# Fitting an antibody to a clostridial DUF3850 protein

The site on this DUF3850 domain-containing protein from Clostridium posed a problem of mixed chemistry. Aromatic and aliphatic side chains, which favor burial, lay among charged groups and backbone atoms, which need polar partners once water is pushed aside. An antibody Fv had to accommodate both across helix, strand and loop.

The target sequence: MEYKLNISEKDFNDIYFGRKKFLVRNDNIDFKIGDILILKEYENEKYTGNIMHRVITYIENNNAYLKEDFLILGIAEISKLYT

The starting Fv: VH: EVQLVESGGGLVQPKGSLKLSCAASGFIFSLYTMNWVRQAPGKGLEWVARIYNEVNDYVTYYADSVKDRFTISRDDSQSMLYLQMNNLKTEDTAMYYCVRLMFDYWGQGTSVTVSS VL: DIQMTQSPASLSASVGETVTITCRASGNIKKSLAWFQQKQGKSPQLLVYNGDGLVDGVPSRFSGSGSGTQYSLKINSLQPEDFGSYYCQHNDKGSVTFGGGTKLEIK

Co-folded model of the target and the binder:
């Protein structure tokens, strides 16, 4: 599945350049490993025009330290290993 | 792996035309804003043009030095980026690079020489 | 449009030295500034984004700093592979500007 998600300018850049390799979400979406995230950059609630994609490689849910309805998505660039 | 491969460079006379191509692979090309950047021999980097994706209506931007002479375009179905260069001048002599969105991936370049 | 003034144009240094390259913007660019390394005969490679963000995989001896109109790239303990050219860049939606470059040569 492909999902369009809005993310902050800070997260977009940190993920794009590899400093951040995960997202914390509460979208109430049943994400699966292998799903494609279409990440749209927003600044002050306005789309900046920048988009990238990432693949979900790991899902952390059902964890006592996470607030209810929150999960952590491990993400990576799409590469030959995922295609 | 992400790959960007430029082609179409060569020797051309002033006022001539040339069309550069860039074949992209290893990513969903249609999502990404793309750029051309050039470098004259022994000189610095100069941004040339940018084209956005379909969501942004393929909007384009150009450096003043090439405006009205160069046209950036893309074919998302073939994962190709293009630069149509018209009315070429000797100062357009450079290595031309295909570059992804945030300048994280660069091709190896294709050489353009404008000389009489 | 924002203009980028990079200095010095060239710099000679020895292995093990620390060097600093600077860029000044003609207006506040809010840390929208990147640093690139280009080795002779190769395509440029991104080192730093947003003024001080180190791209994944870049050695920690590289660091960026600055805000507003003044930005710097610092290279601690120079290694033989660090010699080459360095460029700053401001990236805006409709305009991208590179600094004039700094050639870093072995002394």
């Amino acid at each position: 599945m492909e999902y369009k998600l809005n993310i902050s300018e800070k997260d977009f850049n940190d993920i794009y350049f590899g400093r951040k390799k995960f997202l914390v979400r509460n979208d109430n979406i049943d994400f699966k490993i292998g799903d494609i995230l279409i990440l749209k950059e927003y600044e002050n609630e306005k789309y900046t025009g920048n988009i990238m994609h990432r693949v979900i490689t790991y899902i952390e849910n059902n964890n006592a330290y996470l607030k209810e309805d929150f999960l952590i998505l491990g993400i990576a660039e799409i590469s030959k290993l995922y295609t | 792996e992400v790959q960007l491969v430029e082609s179409g460079g060569g020797l051309v006379q002033p006022k001539g035309s040339l069309k550069l191509s860039c074949a992209a692979s290893g990513f969903i090309f249609s999502l990404y804003t793309m750029n051309w950047v050039r470098q004259a021999p022994g000189k610095g980097l100069e941004w040339v043009a940018r084209i956005y994706n379909e969501v942004n209506d393929y909007v384009t931007y150009y450096a003043d030095s090439v405006k009205d002479r160069f046209t950036i375009s893309r074919d998302d179905s073939q994962s190709m980026l293009y630069l149509q260069m018209n009315n070429l001048k000797t100062e357009d002599t450079a290595m031309y690079y295909c570059v992804r969105l945030m300048f994280d991936y660069w091709g190896q370049g294709t050489s353009v020489t404008v000389s009489s | 449009d924002i203009q980028m003034t990079q200095s010095p144009a060239s710099l000679s240094a020895s292995v093990g030295e620390t060097v600093t390259i600077t860029c000044r913007a003609s207006g506040n660019i809010k840390k929208s500034l990147a640093w690139f390394q280009q080795k002779q005969g190769k395509s440029p490679q991104l080192l730093v984004y947003n003024g001080d963000g180190l791209v994944d995989g870049v050695p920690s001896r590289f660091s960026g700093s600055g805000s507003g109109t003044q930005y710097s790239l610092k290279i601690n303990s120079l290694q033989p592979e660090d010699f080459g050219s360095y460029y700053c860049q401001h990236n805006d939606k409709g305009s991208v500007t590179f600094g004039g470059g700094t050639k870093l040569e072995i002394k």

Every structure and binding effect here came from computation, and none was measured. Binder residues carry HC or LC for the heavy or light chain, numbered sequentially along each chain rather than by an antibody scheme; unprefixed residues belong to the target. A script chose the replacements, and each variant was compared with its parent, the best design up to that point.

## 1. HC I28Y, HC L31M and HC Y52Q

The predicted affinity conferred by HC I28Y, HC L31M and HC Y52Q trailed that of the parent. In CDR-H1, HC I28 had rested on H53 and HC L31 on I38, I51 and H53. With the pose shifted, the tyrosine lay against I78 and the methionine kept only H53. In CDR-H2, the glutamine scarcely reached G49, where HC Y52 had packed. HC Y32 also lost M52 and H53, so a looser hold on the target's strand was the likely cost.

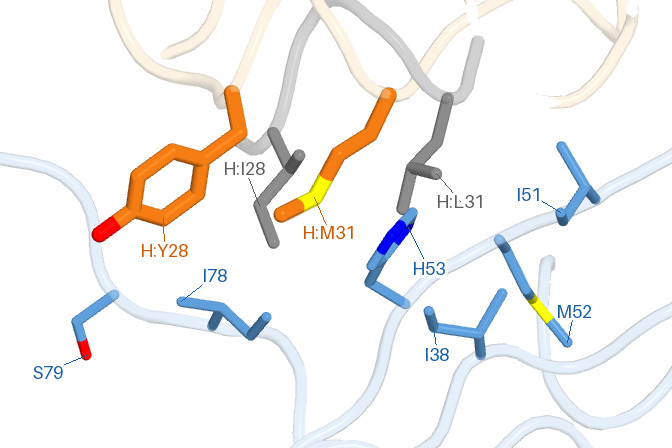
HC L31M and HC I28Y near I38, I51, H53 and I78, with old side chains gray, new ones orange and target residues blue. Here and below, any dashes link polar atoms that lie close in one sampled model; some don't hold up in repeat predictions, and the text doesn't count them.

## 2. HC N56D and LC K93I

HC N56D in CDR-H2 and LC K93I in CDR-L3 strengthened predicted binding. HC N56 had hydrogen-bonded to Y47 and the G49 backbone. The aspartate kept the Y47 bond, packed against that ring and formed a salt bridge with K40. LC K93 had only grazed T48, whereas the isoleucine settled on G49. The pose moved, giving up some CDR-H1 packing while HC M102 reached N50 and LC K30 reached E43. Either replacement could have helped, and both entered the new parent.

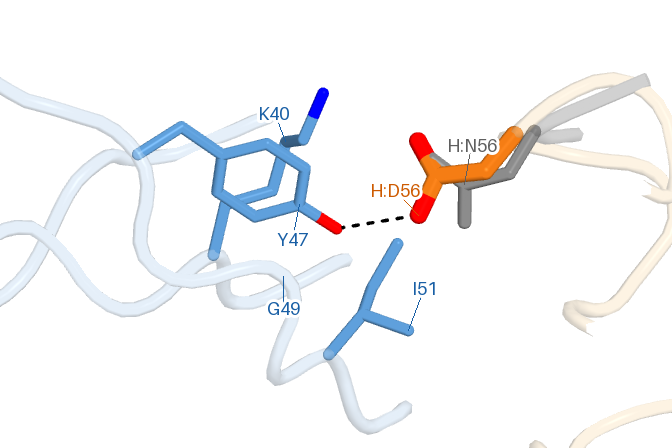
HC N56D with K40, Y47 and G49, the old binder laid onto the new pose.

## 3. HC T33N

HC T33N appeared to have no real effect on predicted binding. The CDR-H1 threonine had merely brushed I51, and the asparagine hydrogen-bonded to the G49 backbone. Perhaps that bond only repaid the cost of taking polar groups out of water. The parent was kept.

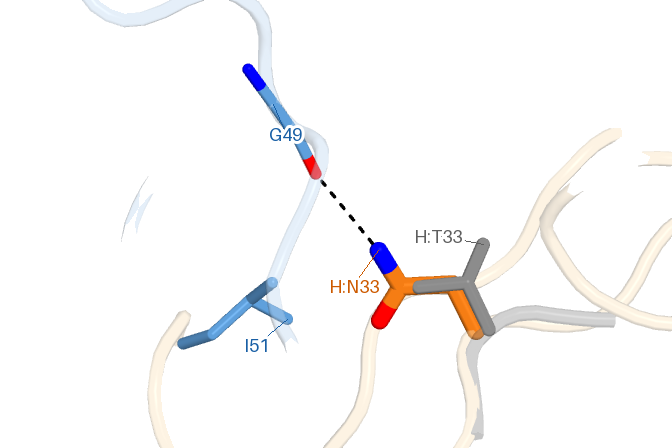
HC T33N beside G49 and I51.

## 4. HC D56N and LC K31N

Next came HC D56N with LC K31N, and the prediction was reduced binding. The restored asparagine regained the G49 backbone bond but gave up the K40 salt bridge. In CDR-L1, a faint contact with E9 vanished, and packing on E43, G49 and N50 was lost elsewhere. This suggested that the acid mattered, although the accompanying replacement left room for doubt.

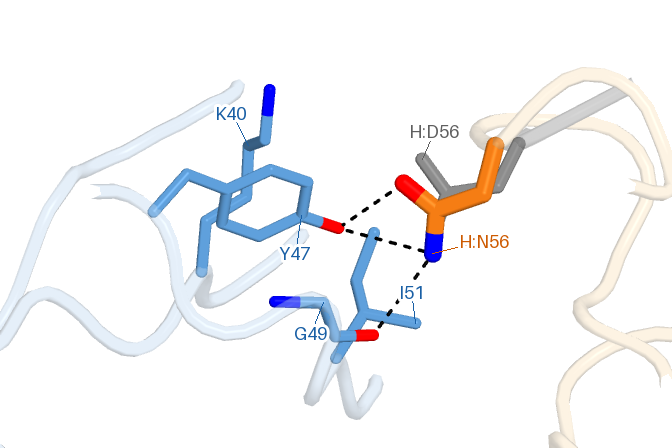
HC D56N among K40, Y47 and G49.

## 5. HC R100S and LC S32A

HC R100S with LC S32A was a large predicted setback. The CDR-H3 arginine had hydrogen-bonded to Y16, while the CDR-L1 serine hardly met E9. Losing the long arginine seemed the likelier cause, but the variant could not be placed reliably on the target, so its contacts offered no explanation.

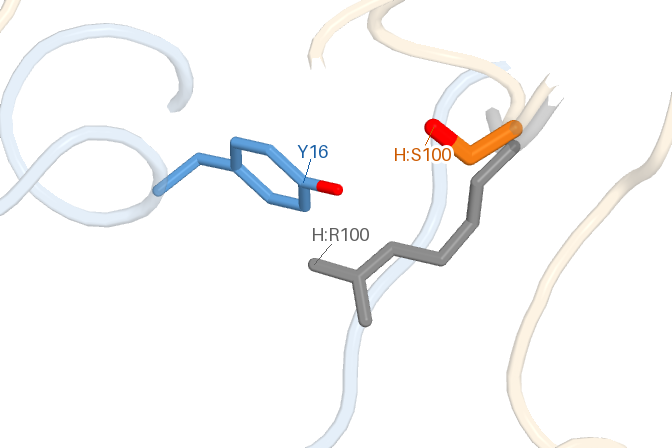
HC R100S near Y16, the variant laid onto the parent's pose.

## 6. LC Y49F

The computed affinity conferred by LC Y49F roughly equaled that of the parent, which stayed. This framework tyrosine lay against N13 and F17 on the target's helix. Phenylalanine preserved both contacts and added R19, suggesting that the hydroxyl was dispensable while the ring remained.

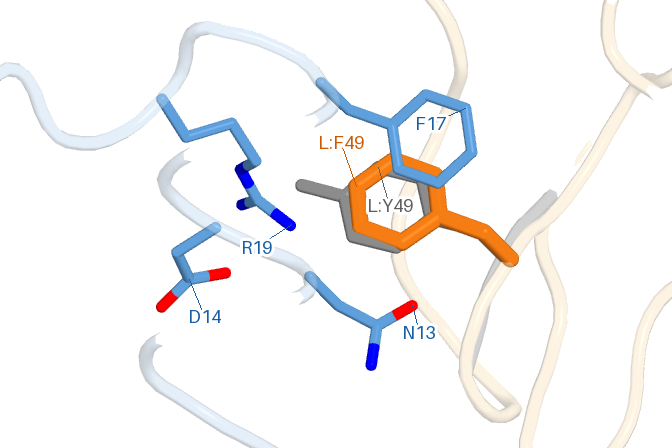
LC Y49F with N13, F17 and R19.

## 7. HC D56Y and LC Y49D

HC D56Y in CDR-H2 and LC Y49D in the framework weakened modelled binding. The new tyrosine spread over Y47, T48 and G49 but lacked the K40 salt bridge and Y47 hydrogen bond. The new aspartate lost N13 and put a charge against hydrophobic F17. Both were plausible liabilities, and the pose shifted as well.

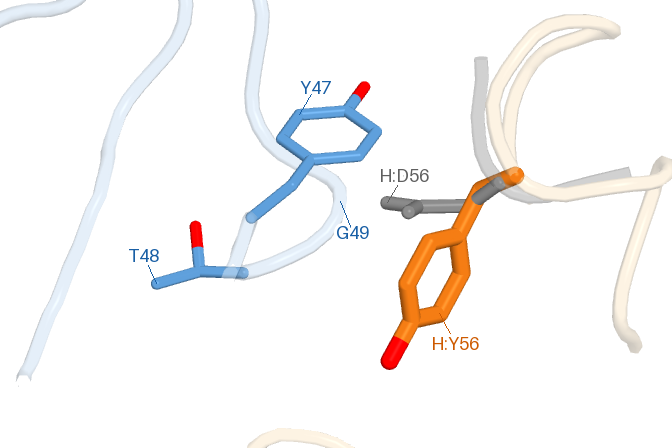
HC D56Y against Y47, T48 and G49, the old binder laid onto the new pose.

## 8. HC D56N, HC L101Y and LC I93K

HC D56N, HC L101Y and LC I93K appeared to impair predicted binding severely. The two reversions removed the side chains that had engaged K40 and G49. The tyrosine added bulk in CDR-H3, where leucine had lightly touched Y16, N50 and I51. No dependable pose emerged, and the blame could not be divided.

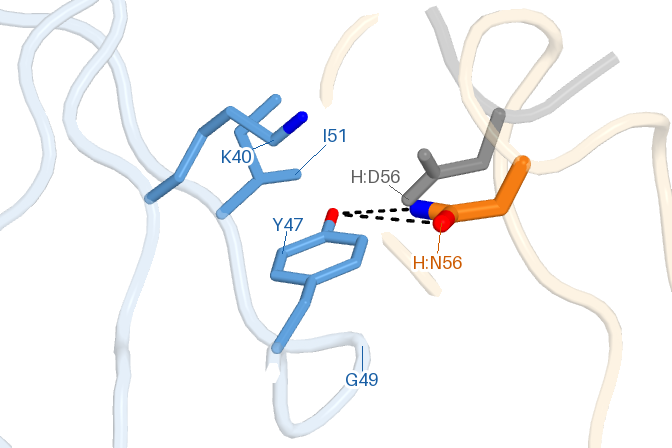
HC D56N with K40, Y47 and G49.

## 9. HC L31K, LC S32A and LC N50R

For HC L31K, LC S32A and LC N50R, the computed verdict was reduced binding. The lysine still lay on H53, and the alanine lost a marginal contact with E9. In CDR-L2, the arginine retained E9 and N13 and also reached K10. Like charges there might have been unfavorable, but the contacts did not clearly explain the decline.

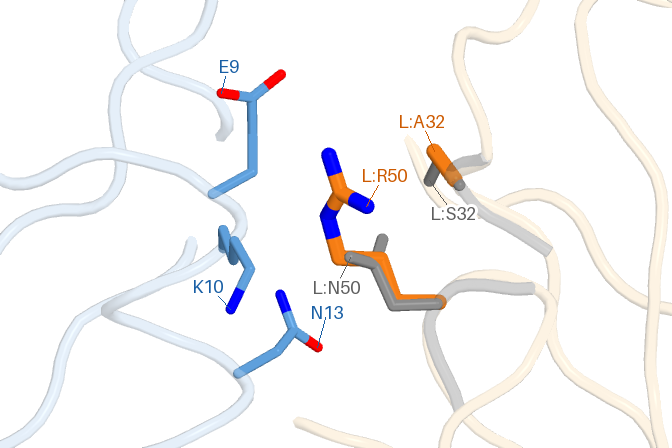
LC N50R and LC S32A near E9, K10 and N13.

## 10. HC L31F

HC L31F was a predicted improvement. The parent's leucine had packed against H53 alone, whereas phenylalanine extended to I78 and L81 as well. Its broad ring probably buried more of this hydrophobic patch. As the only replacement, it earned the credit and was carried forward.

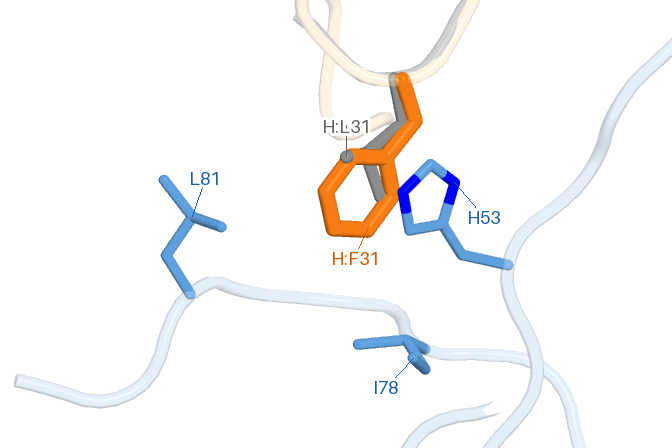
HC L31F with H53, I78 and L81.

## 11. HC L101Q and LC S32N

The expected affinity conferred by HC L101Q and LC S32N about matched that of the parent. The glutamine traded leucine's packing on N50 for a hydrogen bond to the I51 backbone. The asparagine bonded to E43, where serine had only skimmed E9. Meanwhile HC D104 lost F17. Gains and losses apparently balanced, and neither replacement was adopted.

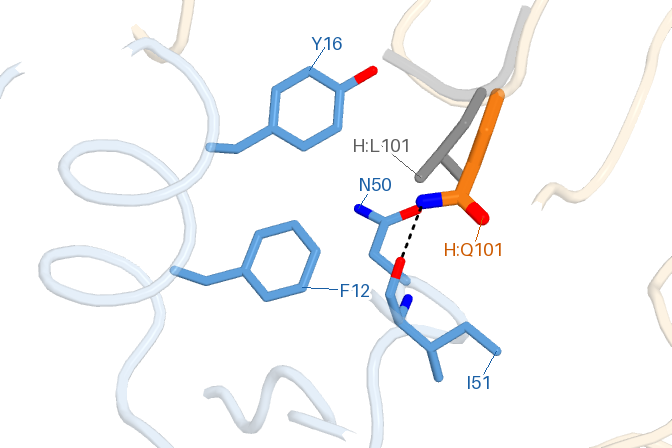
HC L101Q near Y16, N50 and I51.

## 12. LC Y49I

The framework replacement LC Y49I weakened predicted binding. Isoleucine still touched N13 and F17, but LC N50 lost N13 and LC K30 lost E43. Since phenylalanine had been tolerated, a flat ring probably seated the light chain better than a branched side chain did.

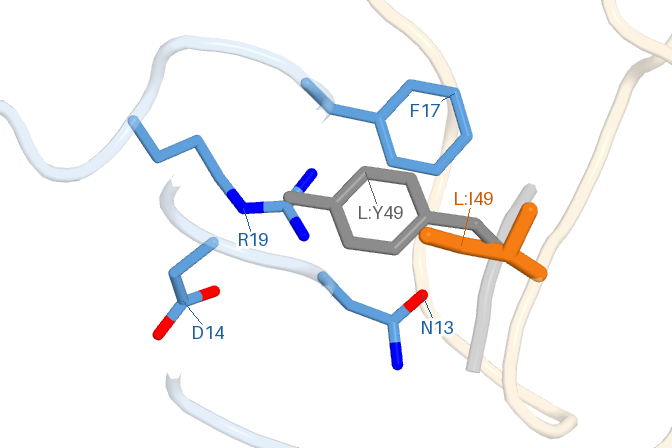
LC Y49I beside N13, F17 and R19.

## 13. HC F31L and LC K31Y

HC F31L with LC K31Y appeared to impair computed binding. The leucine held H53 and I78 but fell short of L81, and neighboring HC Y32 lost Y16. The light-chain tyrosine packed on E9, which lysine had barely reached. The result agreed with the earlier preference for phenylalanine, without isolating it.

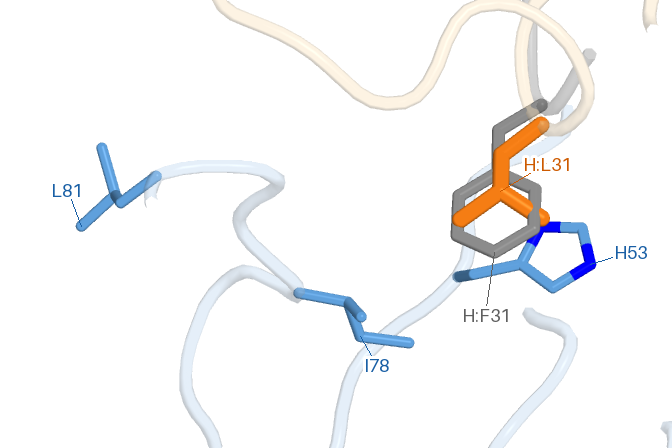
HC F31L with H53, I78 and L81.

## 14. HC L101Q

Tried alone, HC L101Q did essentially nothing to predicted binding, and the parent stood. Packing on N50 again gave way to the I51 backbone bond, and HC D104 again lost F17. This position evidently accepted either a moderate hydrophobe or an amide with a partner.

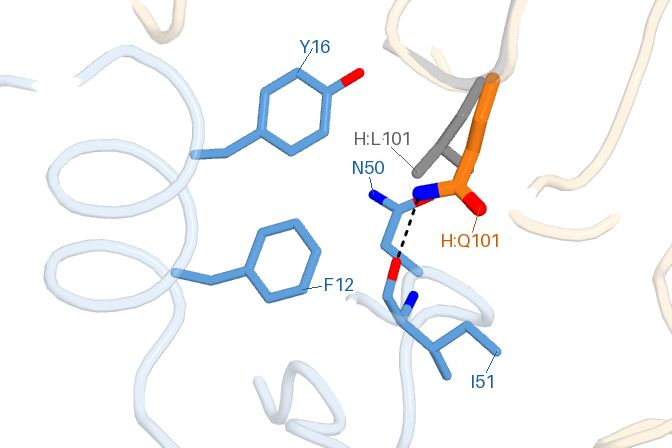
HC L101Q with F12, Y16, N50 and I51.

## 15. HC T33Y, HC L101W and LC L54V

HC T33Y, HC L101W and LC L54V amounted to a major setback in the prediction. Where threonine had made no lasting contact, tyrosine bonded to the G49 and I51 backbones. Tryptophan expanded from leucine's N50 contact to F12, Y16 and I51, while the CDR-L2 replacement stayed on the fringe of R19. However, HC M102 lost F12, HC Y52 lost G49, and HC D56 stopped packing on Y47. The two large rings may have crowded out established contacts.

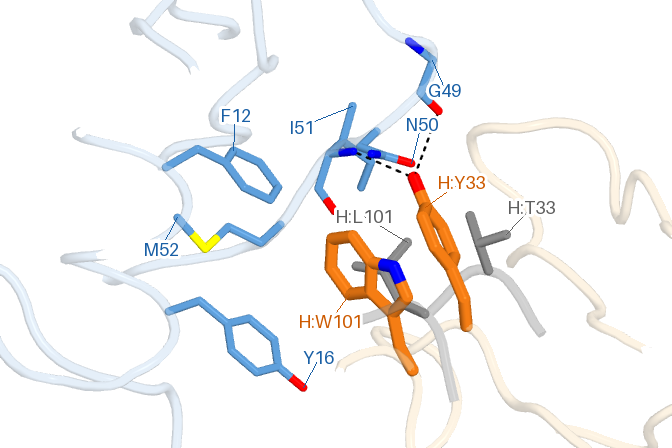
HC L101W and HC T33Y among F12, Y16, G49, N50 and I51.

## 16. HC L101Q and LC N91S

The modelled affinity conferred by HC L101Q and LC N91S was level with that of the parent, so neither was kept. The glutamine made its familiar exchange of N50 packing for the I51 backbone. The CDR-L3 serine dropped a glancing contact with N50 that had apparently been worth little.

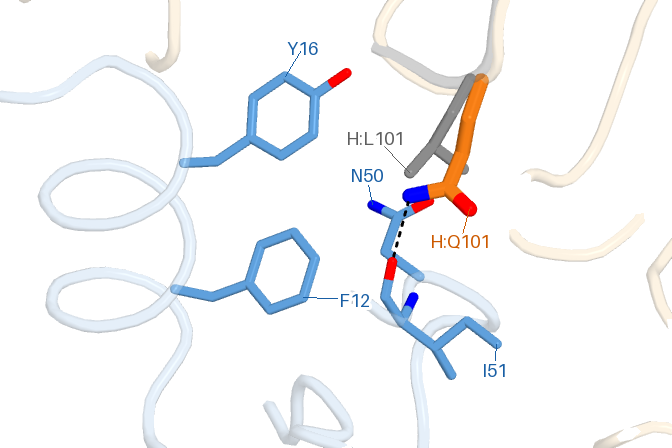
HC L101Q beside N50 and I51.

## 17. HC N53I, HC L101Q and LC G94S

HC N53I in CDR-H2, HC L101Q in CDR-H3 and LC G94S in CDR-L3 strengthened predicted binding. HC N53 had hovered at the edge of I51 and H53, and isoleucine now packed on I51. The glutamine again left N50 for the I51 backbone, and LC position 94 made no steady contact before or after. Because the glutamine alone had been neutral, the new hydrophobic pairing was the most plausible source, though it was never tested separately. All three passed into the parent.

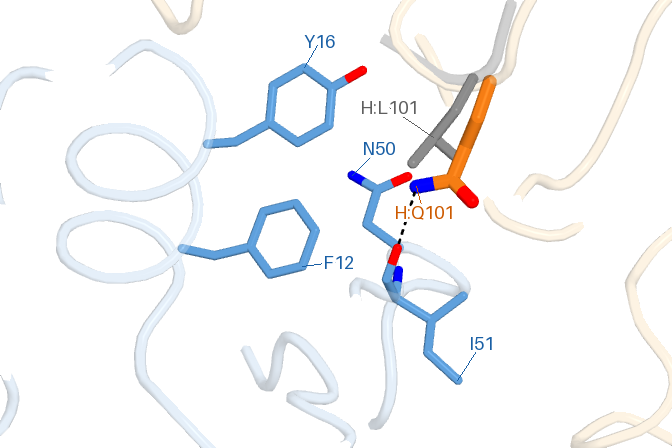
HC L101Q near F12, Y16, N50 and I51.

## 18. HC F31R and HC R100A

HC F31R with HC R100A appeared to impair predicted binding greatly. The new arginine kept H53 but lost I78 and L81. Alanine could not supply the hydrogen bond to Y16, and HC Y32 lost that ring too. The variant probably suffered at both places, and the parent remained.

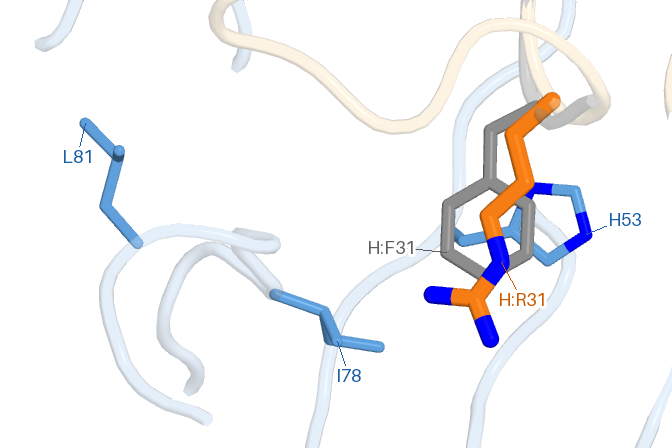
HC F31R near H53, I78 and L81.

## What the target asked of a binder

The best design was variant 17: VH: EVQLVESGGGLVQPKGSLKLSCAASGFIFSFYTMNWVRQAPGKGLEWVARIYIEVDDYVTYYADSVKDRFTISRDDSQSMLYLQMNNLKTEDTAMYYCVRQMFDYWGQGTSVTVSS VL: DIQMTQSPASLSASVGETVTITCRASGNIKKSLAWFQQKQGKSPQLLVYNGDGLVDGVPSRFSGSGSGTQYSLKINSLQPEDFGSYYCQHNDISSVTFGGGTKLEIK

It carried HC L31F, HC N53I, HC N56D, HC L101Q, LC K93I and LC G94S. Its interface was modelled with confidence, and its predicted binding was far better than at the start.

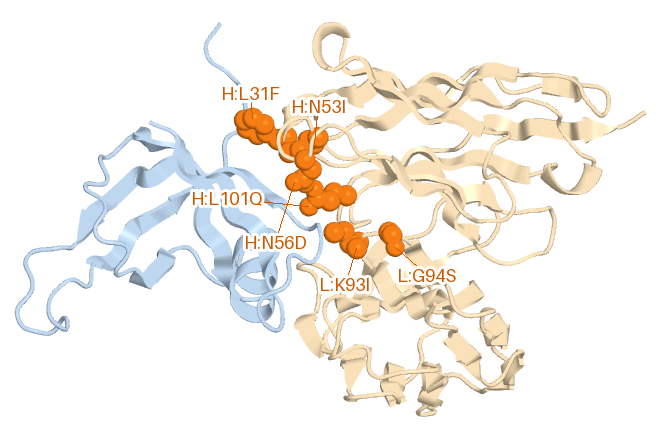
The final complex, target pale blue and binder pale orange, with side chains that differ from the start as orange spheres.

The predictions favored aromatic rings at two places: phenylalanine at HC 31, spanning H53, I78 and L81, and tyrosine or phenylalanine at LC 49, against N13 and F17. Single replacements supported both. From combined replacements, they also favored an acid at HC 56 for K40 and Y47, arginine at HC 100 for Y16, and isoleucines at HC 53 and LC 93 for I51 and the T48–G49 loop. HC M102 and HC D104, never varied, completed the hold on the helix's aromatic face.

HC 101 took leucine or glutamine equally well, but variants with a large aromatic there fared much worse. The predictions also argued against shortening HC R100, removing the charge at HC 56, or putting charged side chains in place of either favored ring. Extra hydrogen bonds often gained nothing, and the better designs filled hydrophobic patches while keeping the polar anchors engaged.